# Design review: a nanobody against a bacterial Immunity protein 40 domain

A tyrosine on one of the target's strands was the landmark of this site, offering its ring, hydroxyl and backbone, with an aspartate two positions away on either side. The target was a bacterial Immunity protein 40 domain-containing protein, possibly a single domain of it, and the binder was a nanobody (VHH). Nothing here rests on measurement: every structure and every effect on binding was predicted.

Target sequence: MKSLLSYLDFPLEDGKPLSEINPGSDDIALTIKDVLHVLNILNKNQVAILGGEIFSEKENGKLVYAYQFWGDGQEFHCLDWYCDKTDYETQEDYVKRSYDIAKDSIKIANDVAKRLGKRCYVAIYI

Starting nanobody: EVQLVESGGGVVQPGRSLRLSCAASGFTSIRRQTHWVRQAPGKGLEWIGNILFSGITNYNPSLKSLVTISRDDSTNTLYLQMNSLRAEDTAIYYCARKEYEISVGFSIGTLDSWGKGTLVTVSS

The predicted pose of the binder on its target:
Amino acid sequence: MKSLLSYLDFPLEDGKPLSEINPGSDDIALTIKDVLHVLNILNKNQVAILGGEIFSEKENGKLVYAYQFWGDGQEFHCLDWYCDKTDYETQEDYVKRSYDIAKDSIKIANDVAKRLGKRCYVAIYI
Amino acid sequence: EVQLVESGGGVVQPGRSLRLSCAASGFTSIRRQTHWVRQAPGKGLEWIGNILFSGITNYNPSLKSLVTISRDDSTNTLYLQMNSLRAEDTAIYYCARKEYEISVGFSIGTLDSWGKGTLVTVSS
């Protein structure tokens, strides 16, 4: 699996490395602006988006999984998404569908974060 | 239709360890976020923990020191390791996930793809 970093051709704003909570990871939790820019790059390169995970930031600036930080343990548990290729779609159709699902999922997560007054970061997986 | 199959349950003595398995079949990947949940006799559902697509694990704080969740992508299998078992750990253990590709937020009650469960009985 290629690293997302290999596709980056612009300086990130305030991305947070996932190695802070998952040692050995090369993944980055991106700001909403950066992840939307990265999605456009991936789409132009015909790269499918397998899924994504939603993170936030504690008061001390540390990355935290949004699930437990954004709720009282029972609401807003998980805003992560996935997109598996089906047997009946071409790779091109899969790439397009994966992009649409990622955009929609990121919009939902951003809307929730705004309602809660929390910072939102997104890790996407290719 | 998603197919999750738990196994590895049985009768064990207090203080022993047990590892449960959850095999995913069909077109689904075990890399999808999956949860372990249990139900003791006469009790409600209790969330044990989950594993994310990234491999990050999260646990019910009351169980965190007793359980470990892991995943083997090559065999499409999720594991629950339980240590220092007690009589109160007697329960049916399920692996479960949500079916929707786009998350809208959820509670344990929104998990809608469940295995049939595997019974663990801790008894002397």
């Amino acid at each position: 699996m290629k690293s997302l970093l290999s596709y980056l051709d612009f300086p990130l704003e305030d991305g947070k490395p996932l190695s802070e909570i998952n040692p050995g990871s090369d993944d980055i939790a991106l700001t909403i602006k950066d992840v939307l820019h990265v999605l456009n790059i991936l789409n132009k390169n015909q790269v499918a988006i397998l899924g994504g995970e939603i993170f936030s930031e504690k008061e001390n600036g540390k990355l935290v999984y949004a699930y437990q930080f954004w709720g009282d343990g029972q609401e807003f548990h998980c805003l992560d998404w996935y997109c598996d290729k089906t047997d009946y779609e071409t790779q091109e159709d899969y790439v397009k569908r994966s992009y649409d699902i990622a955009k929609d999922s990121i919009k939902i997560a951003n809307d929730v974060a705004k309602r809660l007054g929390k910072r939102c970061y997104v890790a996407i997986y290719i | 239709e998603v197919q999750l199959v738990e196994s590895g349950g049985g009768v064990v003595q207090p203080g022993r360890s047990l590892r449960l398995s959850c095999a995913a079949s069909g077109f689904t990947s075990i890399r999808r976020q999956t949860h372990w949940v249990r139900q003791a006799p006469g009790k409600g559902l209790e969330w044990i923990g989950n594993i994310l697509f990234s491999g990050i694990t999260n646990y019910n704080p009351s169980l965190k020191s007793l359980v470990t969740i892991s995943r083997d992508d090559s065999t499409n299998t999720l594991y629950l390791q339980m240590n220092s078992l007690r009589a109160e750990d007697t329960a049916i253990y399920y692996c479960a996930r949500k079916e929707y590709e786009i998350s809208v937020g959820f509670s344990i009650g929104t998990l809608d793809s469940w295995g049939k469960g595997t019974l663990v009985t801790v008894s002397s």

Residues are numbered sequentially along each chain, not by an antibody scheme. In the starting model, the binder's CDR1 and CDR3 loops met at that tyrosine, target Tyr82, and CDR3 also reached the helix carrying target Arg97, Ile101 and Ser105. CDR2 covered a neighbouring patch around target Glu53, Phe55, Tyr65 and Tyr125. Each trial was compared with the incumbent, the best design up to that point.

## 1. Ser54Ile

Predicted binding deteriorated after Ser54Ile. In CDR2, the serine had hydrogen-bonded to target Glu53 through its hydroxyl and to target Asn22 and Glu53 through its backbone, while resting against target Tyr125. The variant could not be placed reliably on the target, so its contacts were unknown. Isoleucine removed the hydroxyl and added branched bulk, probably a poor match for this polar spot. The starting design remained the incumbent.

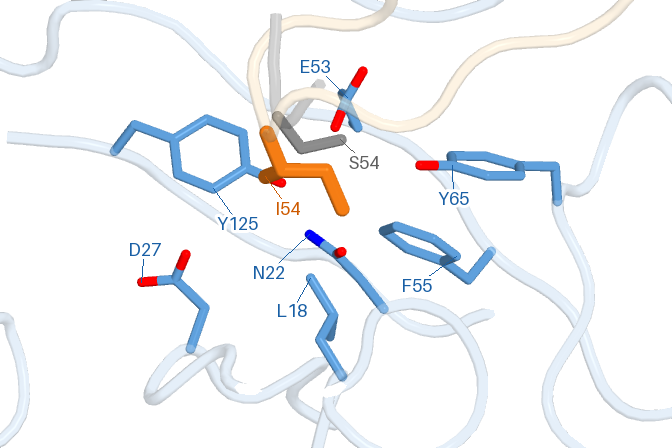
Ser54Ile, with the old side chain in gray, the new one in orange, and target residues including Asn22, Glu53 and Tyr125 in blue. Dashes in these pictures mark polar contacts in a single prediction; the discussion ignores those that don't recur across predictions.

## 2. Glu101Val

As for Glu101Val, the binder was predicted to bind about as well as before. This CDR3 glutamate had paired its backbone with that of target Tyr82, leaned on target Tyr82 and Ile101, and formed a salt bridge with target Arg97. Valine only grazed target Cys78. Elsewhere, binder Ile102 picked up target Trp81, and binder Ser54 lost its contact with target Tyr125. The loop may have compensated by settling differently, which suggested that the salt bridge was dispensable in this design. The mutation was not kept.

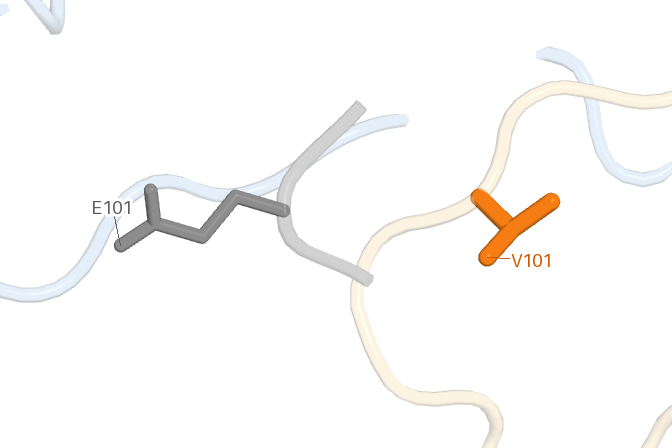
Glu101Val, with the old binder laid onto the new pose and no target residue near enough to draw.

## 3. Leu52Lys

Leu52Lys was, by prediction, probably a worse binder. The CDR2 leucine had lain against target Glu53 and Tyr65, and the lysine variant yielded no trustworthy pose. A nearby glutamate might seem to invite a positive charge, but burying lysine costs hydration that only a well-placed partner can repay. Nonpolar packing was plausibly worth more here, and leucine stayed.

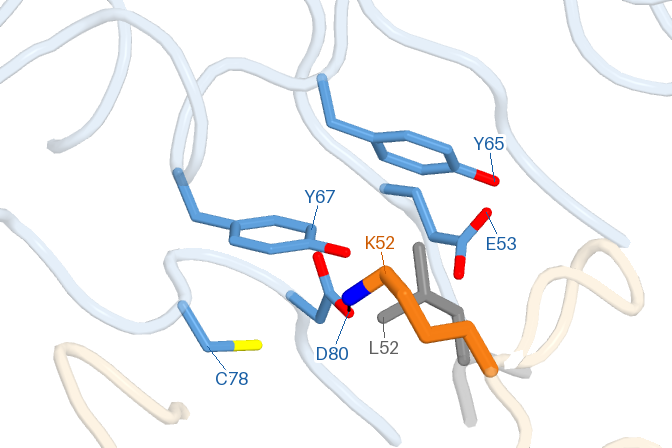
Leu52Lys beside target Glu53, Tyr65, Tyr67, Cys78 and Asp80.

## 4. Ile102Leu

The modelled interaction of the Ile102Leu variant lost strength against the incumbent. Binder Ile102 had sat on the target helix at Ile101 and Ser105, whereas the variant's placement was too uncertain to read. The two side chains share size and hydrophobicity but branch at different carbons, so shape or backbone preference was the likely cause. Isoleucine was retained.

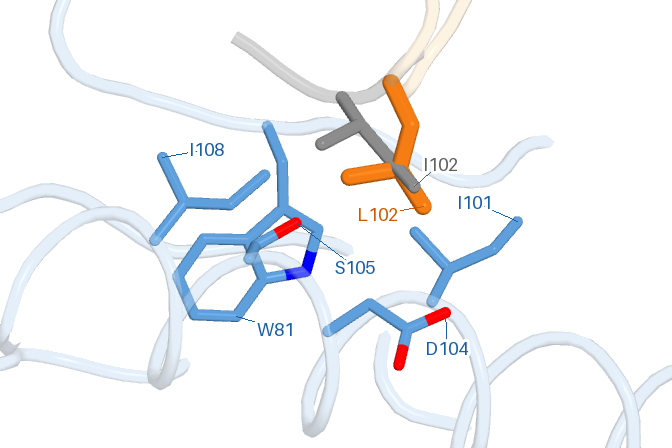
Ile102Leu with target Trp81, Ile101, Asp104, Ser105 and Ile108.

## 5. Ile56Glu

Ile56Glu amounted to a downgrade in predicted binding. The CDR2 isoleucine had covered target Ile21, Asn22 and Phe55, a largely nonpolar surface. No dependable complex emerged for glutamate. Presumably it gave up hydrophobic packing and brought a negative charge to a region that already held target Glu53. The incumbent stood.

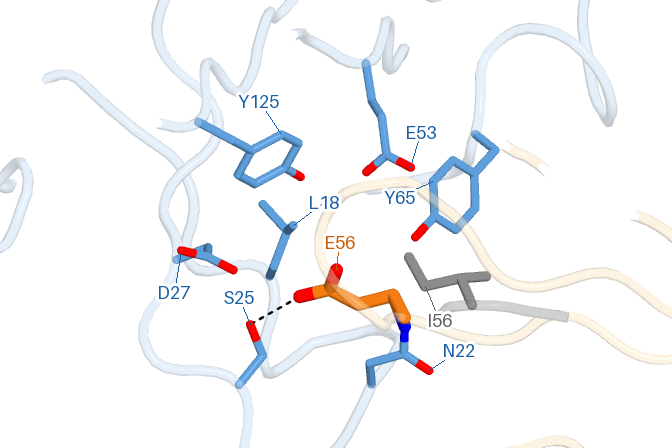
Ile56Glu with nearby target residues including Leu18, Asn22, Asp27 and Glu53.

## 6. Lys98Arg

Against the target, Lys98Arg made for a far better predicted binder. At the base of CDR3, lysine had only brushed target Cys78, Asp80 and Tyr82. Arginine formed a salt bridge with Asp80 and lay against Tyr82. With the charge unchanged, the gain probably came from geometry: the flat guanidinium group reaches farther and can engage a carboxylate and an aromatic ring together.

Binder Gln33 lost its hydrogen bond to target Tyr65, and binder framework residue Trp47 came away from target Tyr67, but these losses appeared affordable. The variant became the incumbent.

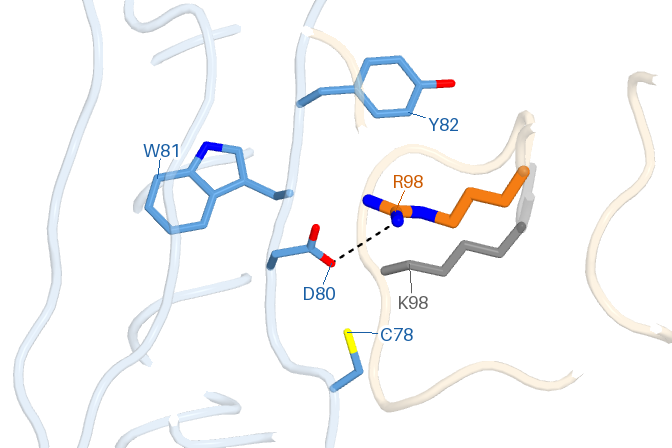
Lys98Arg next to target Cys78, Asp80, Trp81 and Tyr82.

## 7. Ser54Lys/Gly105Lys

Computed binding deteriorated sharply after Ser54Lys/Gly105Lys. Binder Lys54 still touched target Tyr125 and gained a salt bridge with target Asp27, but the serine's hydrogen bonds to target Asn22 and Glu53 were gone. In CDR3, Lys105 exchanged glycine's backbone pairing with target Cys78 for packing against target Glu75 and His77 and a salt bridge to Glu75. Binder Asn58 also reached target Tyr67.

The new salt bridges apparently could not replace the lost hydrogen bonds, although the damage could not be assigned to either mutation. Both were dropped.

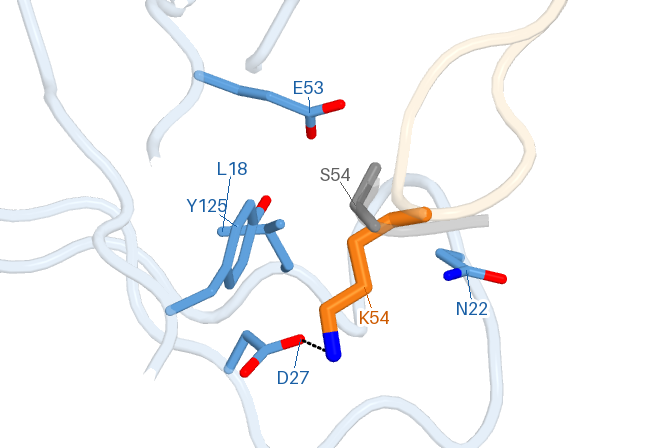
Ser54Lys with target Leu18, Asn22, Asp27, Glu53 and Tyr125.

## 8. Tyr100Lys

With Tyr100Lys, the nanobody ended up binding better in the prediction. Both the old and the new CDR3 residue made only glancing contact with target Tyr82, so the contacts did not explain the result. Added positive charge might have suited the acidic target, but that was conjecture. Lys100 joined Arg98 in the incumbent.

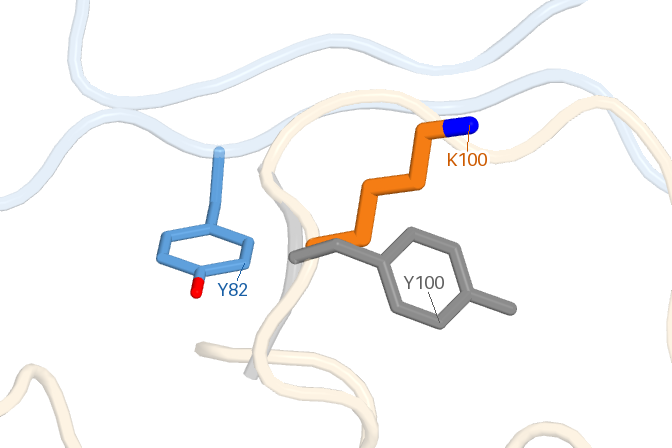
Tyr100Lys near target Tyr82.

## 9. Lys100Phe/Val104Lys

The prediction for Lys100Phe/Val104Lys was a probably worse binder. Binder position 100 remained at the fringe of target Tyr82. Binder Val104 had skimmed target residues Phe76 to Leu79 and Ile108, while lysine kept only a faint contact with Leu79.

Binder Ile102 lost target Asp104 and Ser105, and binder Phe106 lost target Tyr67, although binder Asn58 and Glu101 gained target Tyr65 and Cys83, respectively. Either removing Lys100 or placing a charge near nonpolar target residues could have been responsible. Neither mutation was carried forward.

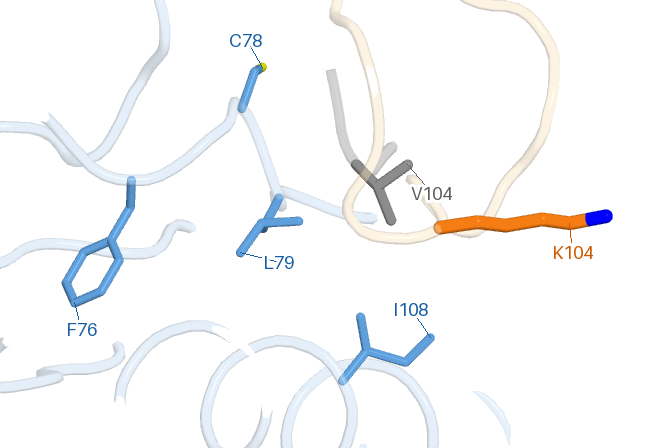
Val104Lys with target Phe76, Cys78, Leu79 and Ile108.

## 10. Glu101Gly

The Glu101Gly variant lost a great deal of predicted binding strength against the incumbent. The backbone pairing and packing with target Tyr82 disappeared, as did the salt bridge to target Arg97, leaving glycine in marginal contact with target Asp80 and Trp81. Binder Ile102 moved from target Ile101 and Asp104 to Leu79, binder Ser54 lost target Tyr125, and binder Arg98 gained target Cys78.

Valine had also given up these bonds without a clear penalty, albeit in an earlier incumbent. The likelier explanation was therefore that glycine left CDR3 too flexible. Glutamate stayed.

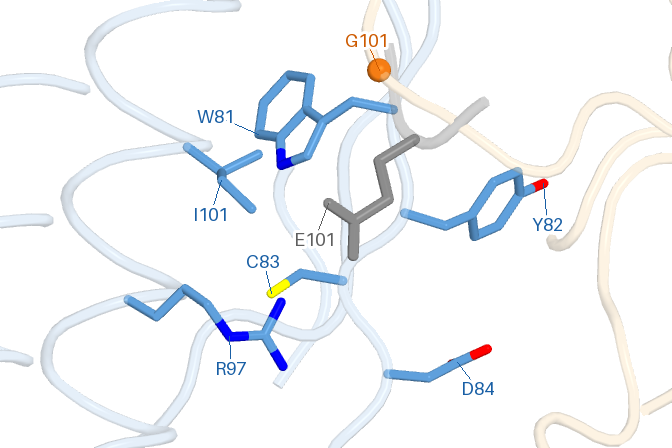
Glu101Gly with target residues including Trp81, Tyr82, Arg97 and Ile101.

## 11. Ser103Arg/Val104Thr

Ser103Arg/Val104Thr came out as a downgrade to modelled binding. Binder Ser103 had paired backbone to backbone with target Asp80, whereas arginine touched and hydrogen-bonded to target Ser105. Threonine retained only target Cys78 from the valine's light contacts.

Binder Glu101 gained a hydrogen bond to the backbone of target Asp84, and binder Phe106 left target Tyr67 to pack and pair backbones with target Phe76. Binder Ile102 again lost target Asp104 and Ser105. The loop seemed to have adopted a less favorable fit, though neither mutation was tested alone. The incumbent was unchanged.

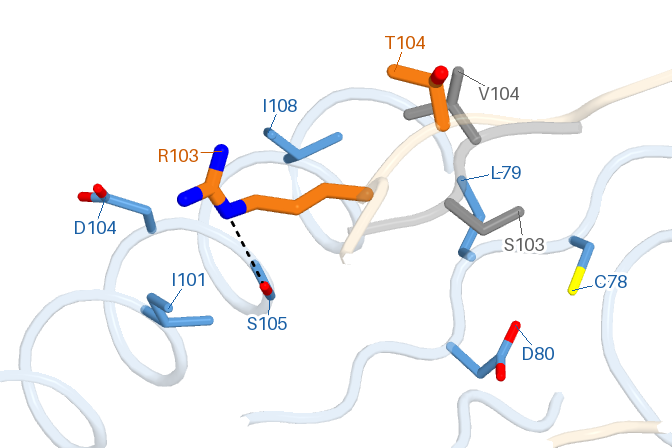
Ser103Arg/Val104Thr with target residues including Cys78, Asp80, Ser105 and Ile108.

## 12. Gly105Val

Gly105Val made for a binder of essentially unchanged predicted strength. In this incumbent, the glycine only skirted target His77 and Cys78, and valine found no consistent partner. The position appeared to have room for a side chain, but valine offered no advantage and was not adopted.

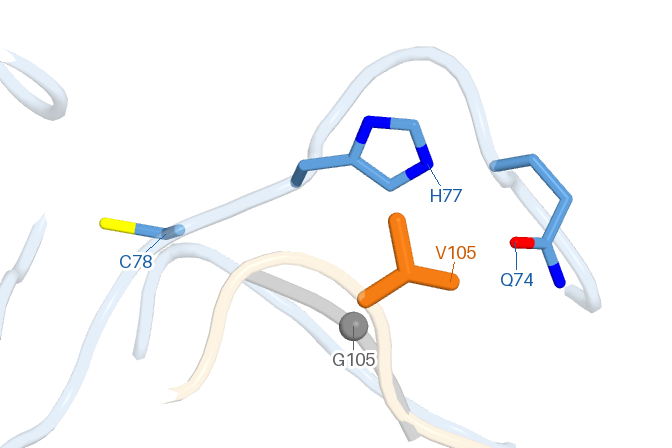
Gly105Val near target Gln74, His77 and Cys78.

## 13. Arg32Gly

Predicted binding fell steeply after Arg32Gly. The CDR1 arginine had rested on target Tyr82, hydrogen-bonded to it and formed a salt bridge with target Asp84. Glycine scarcely reached the tyrosine. The binder's own Arg97 came against target Tyr82, and the backbone of binder Arg98 hydrogen-bonded to it, but these contacts evidently did not substitute for the missing side chain. Arginine was kept.

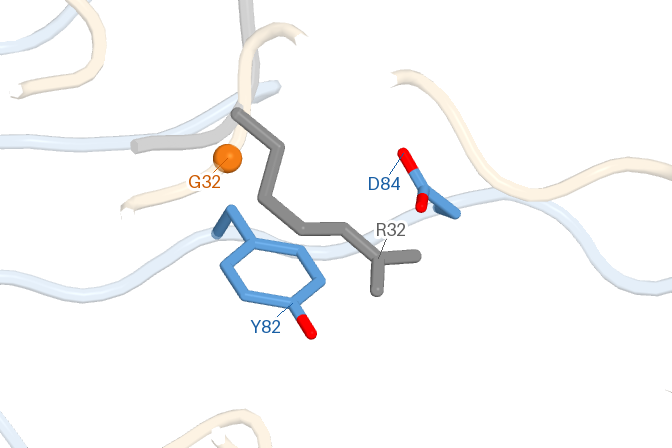
Arg32Gly beside target Tyr82 and Asp84.

## 14. Arg32Gln

As for Arg32Gln, the nanobody was expected to bind far worse. Glutamine preserved packing against target Tyr82 but lost the hydrogen bond to it, and the salt bridge with target Asp84 became an ordinary hydrogen bond. Binder Ile102 also lost target Asp104. Together with the glycine result, this suggested that the position needed arginine's charge and reach, beyond mere polarity. The incumbent held.

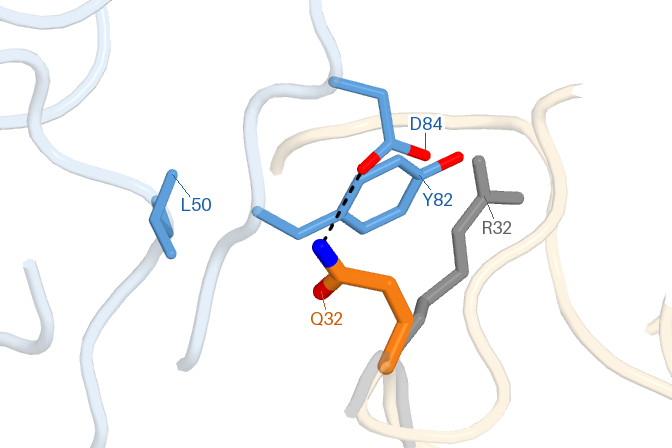
Arg32Gln with target Leu50, Tyr82 and Asp84.

## 15. Phe53Met/Gly105Tyr

Phe53Met/Gly105Tyr was, as computed, probably a better binder. In CDR2, methionine preserved phenylalanine's contacts with target Leu50 and Tyr125 and its backbone hydrogen bond to target Glu53, and it also reached target Gly51. Binder Tyr105, like glycine, only brushed target His77 and Cys78, while neighbouring Phe106 gained packing against Cys78.

Flexible methionine may have followed the target strand more closely, or tyrosine may have steadied CDR3. The trial could not separate the two, and both mutations were kept.

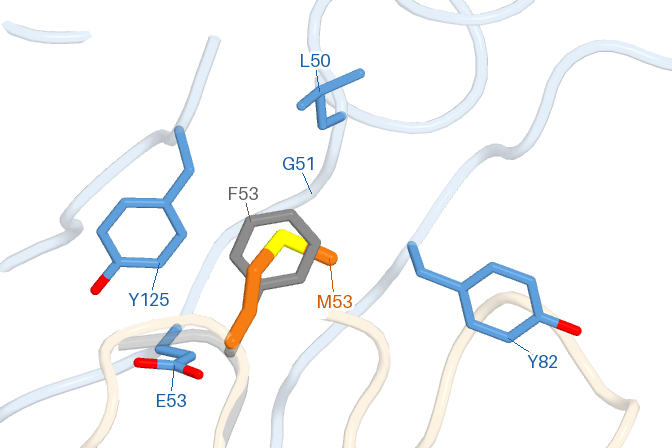
Phe53Met with target Leu50, Gly51, Glu53, Tyr82 and Tyr125.

## The final design

The best design of the series carried Phe53Met/Lys98Arg/Tyr100Lys/Gly105Tyr. It was predicted to bind far better than the start, and its interface was modelled with confidence.

Final nanobody: EVQLVESGGGVVQPGRSLRLSCAASGFTSIRRQTHWVRQAPGKGLEWIGNILMSGITNYNPSLKSLVTISRDDSTNTLYLQMNSLRAEDTAIYYCARREKEISVYFSIGTLDSWGKGTLVTVSS

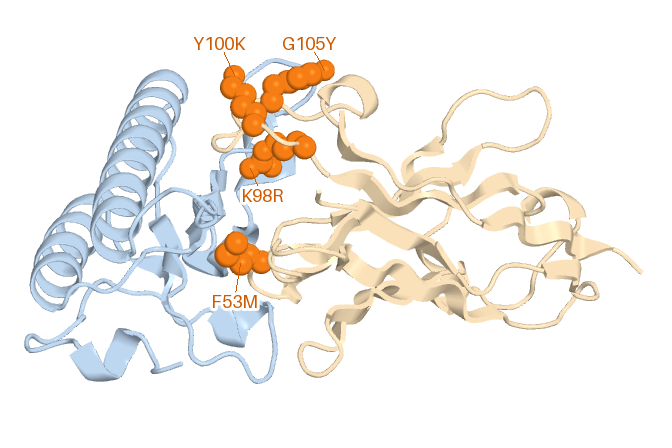
The whole final complex, with the target in pale blue, the binder in pale orange and the side chains that differ from the start as orange spheres.

## What this target wants from a binder

The predictions favored arginine at binder positions 32 and 98, each lying against target Tyr82 and pairing with a flanking aspartate, Asp84 and Asp80 respectively. Even glutamine at 32 or lysine at 98 fell far short. Alongside them, the final CDR3 used the backbones of Glu101, Ser103 and Val104 to pair with target Tyr82, Asp80 and Cys78. Against the target helix, isoleucine was preferred to leucine at binder position 102.

In CDR2, the predictions favored nonpolar side chains at 52, 53 and 56, around a small serine at 54 that hydrogen-bonded to target Glu53. At the edge of the interface, lysine outranked tyrosine at binder position 100, and position 105 accommodated glycine, valine or tyrosine.

They argued against lysine at binder position 52, glutamate at 56, bulk at 54 and glycine at 32 or 101. Long, positively charged residues at 103 and 104 were also suspect, though tested only in paired mutations. Overall, the predictions favored salt bridges to the aspartates beside target Tyr82 over new ones that came at the expense of backbone hydrogen bonds.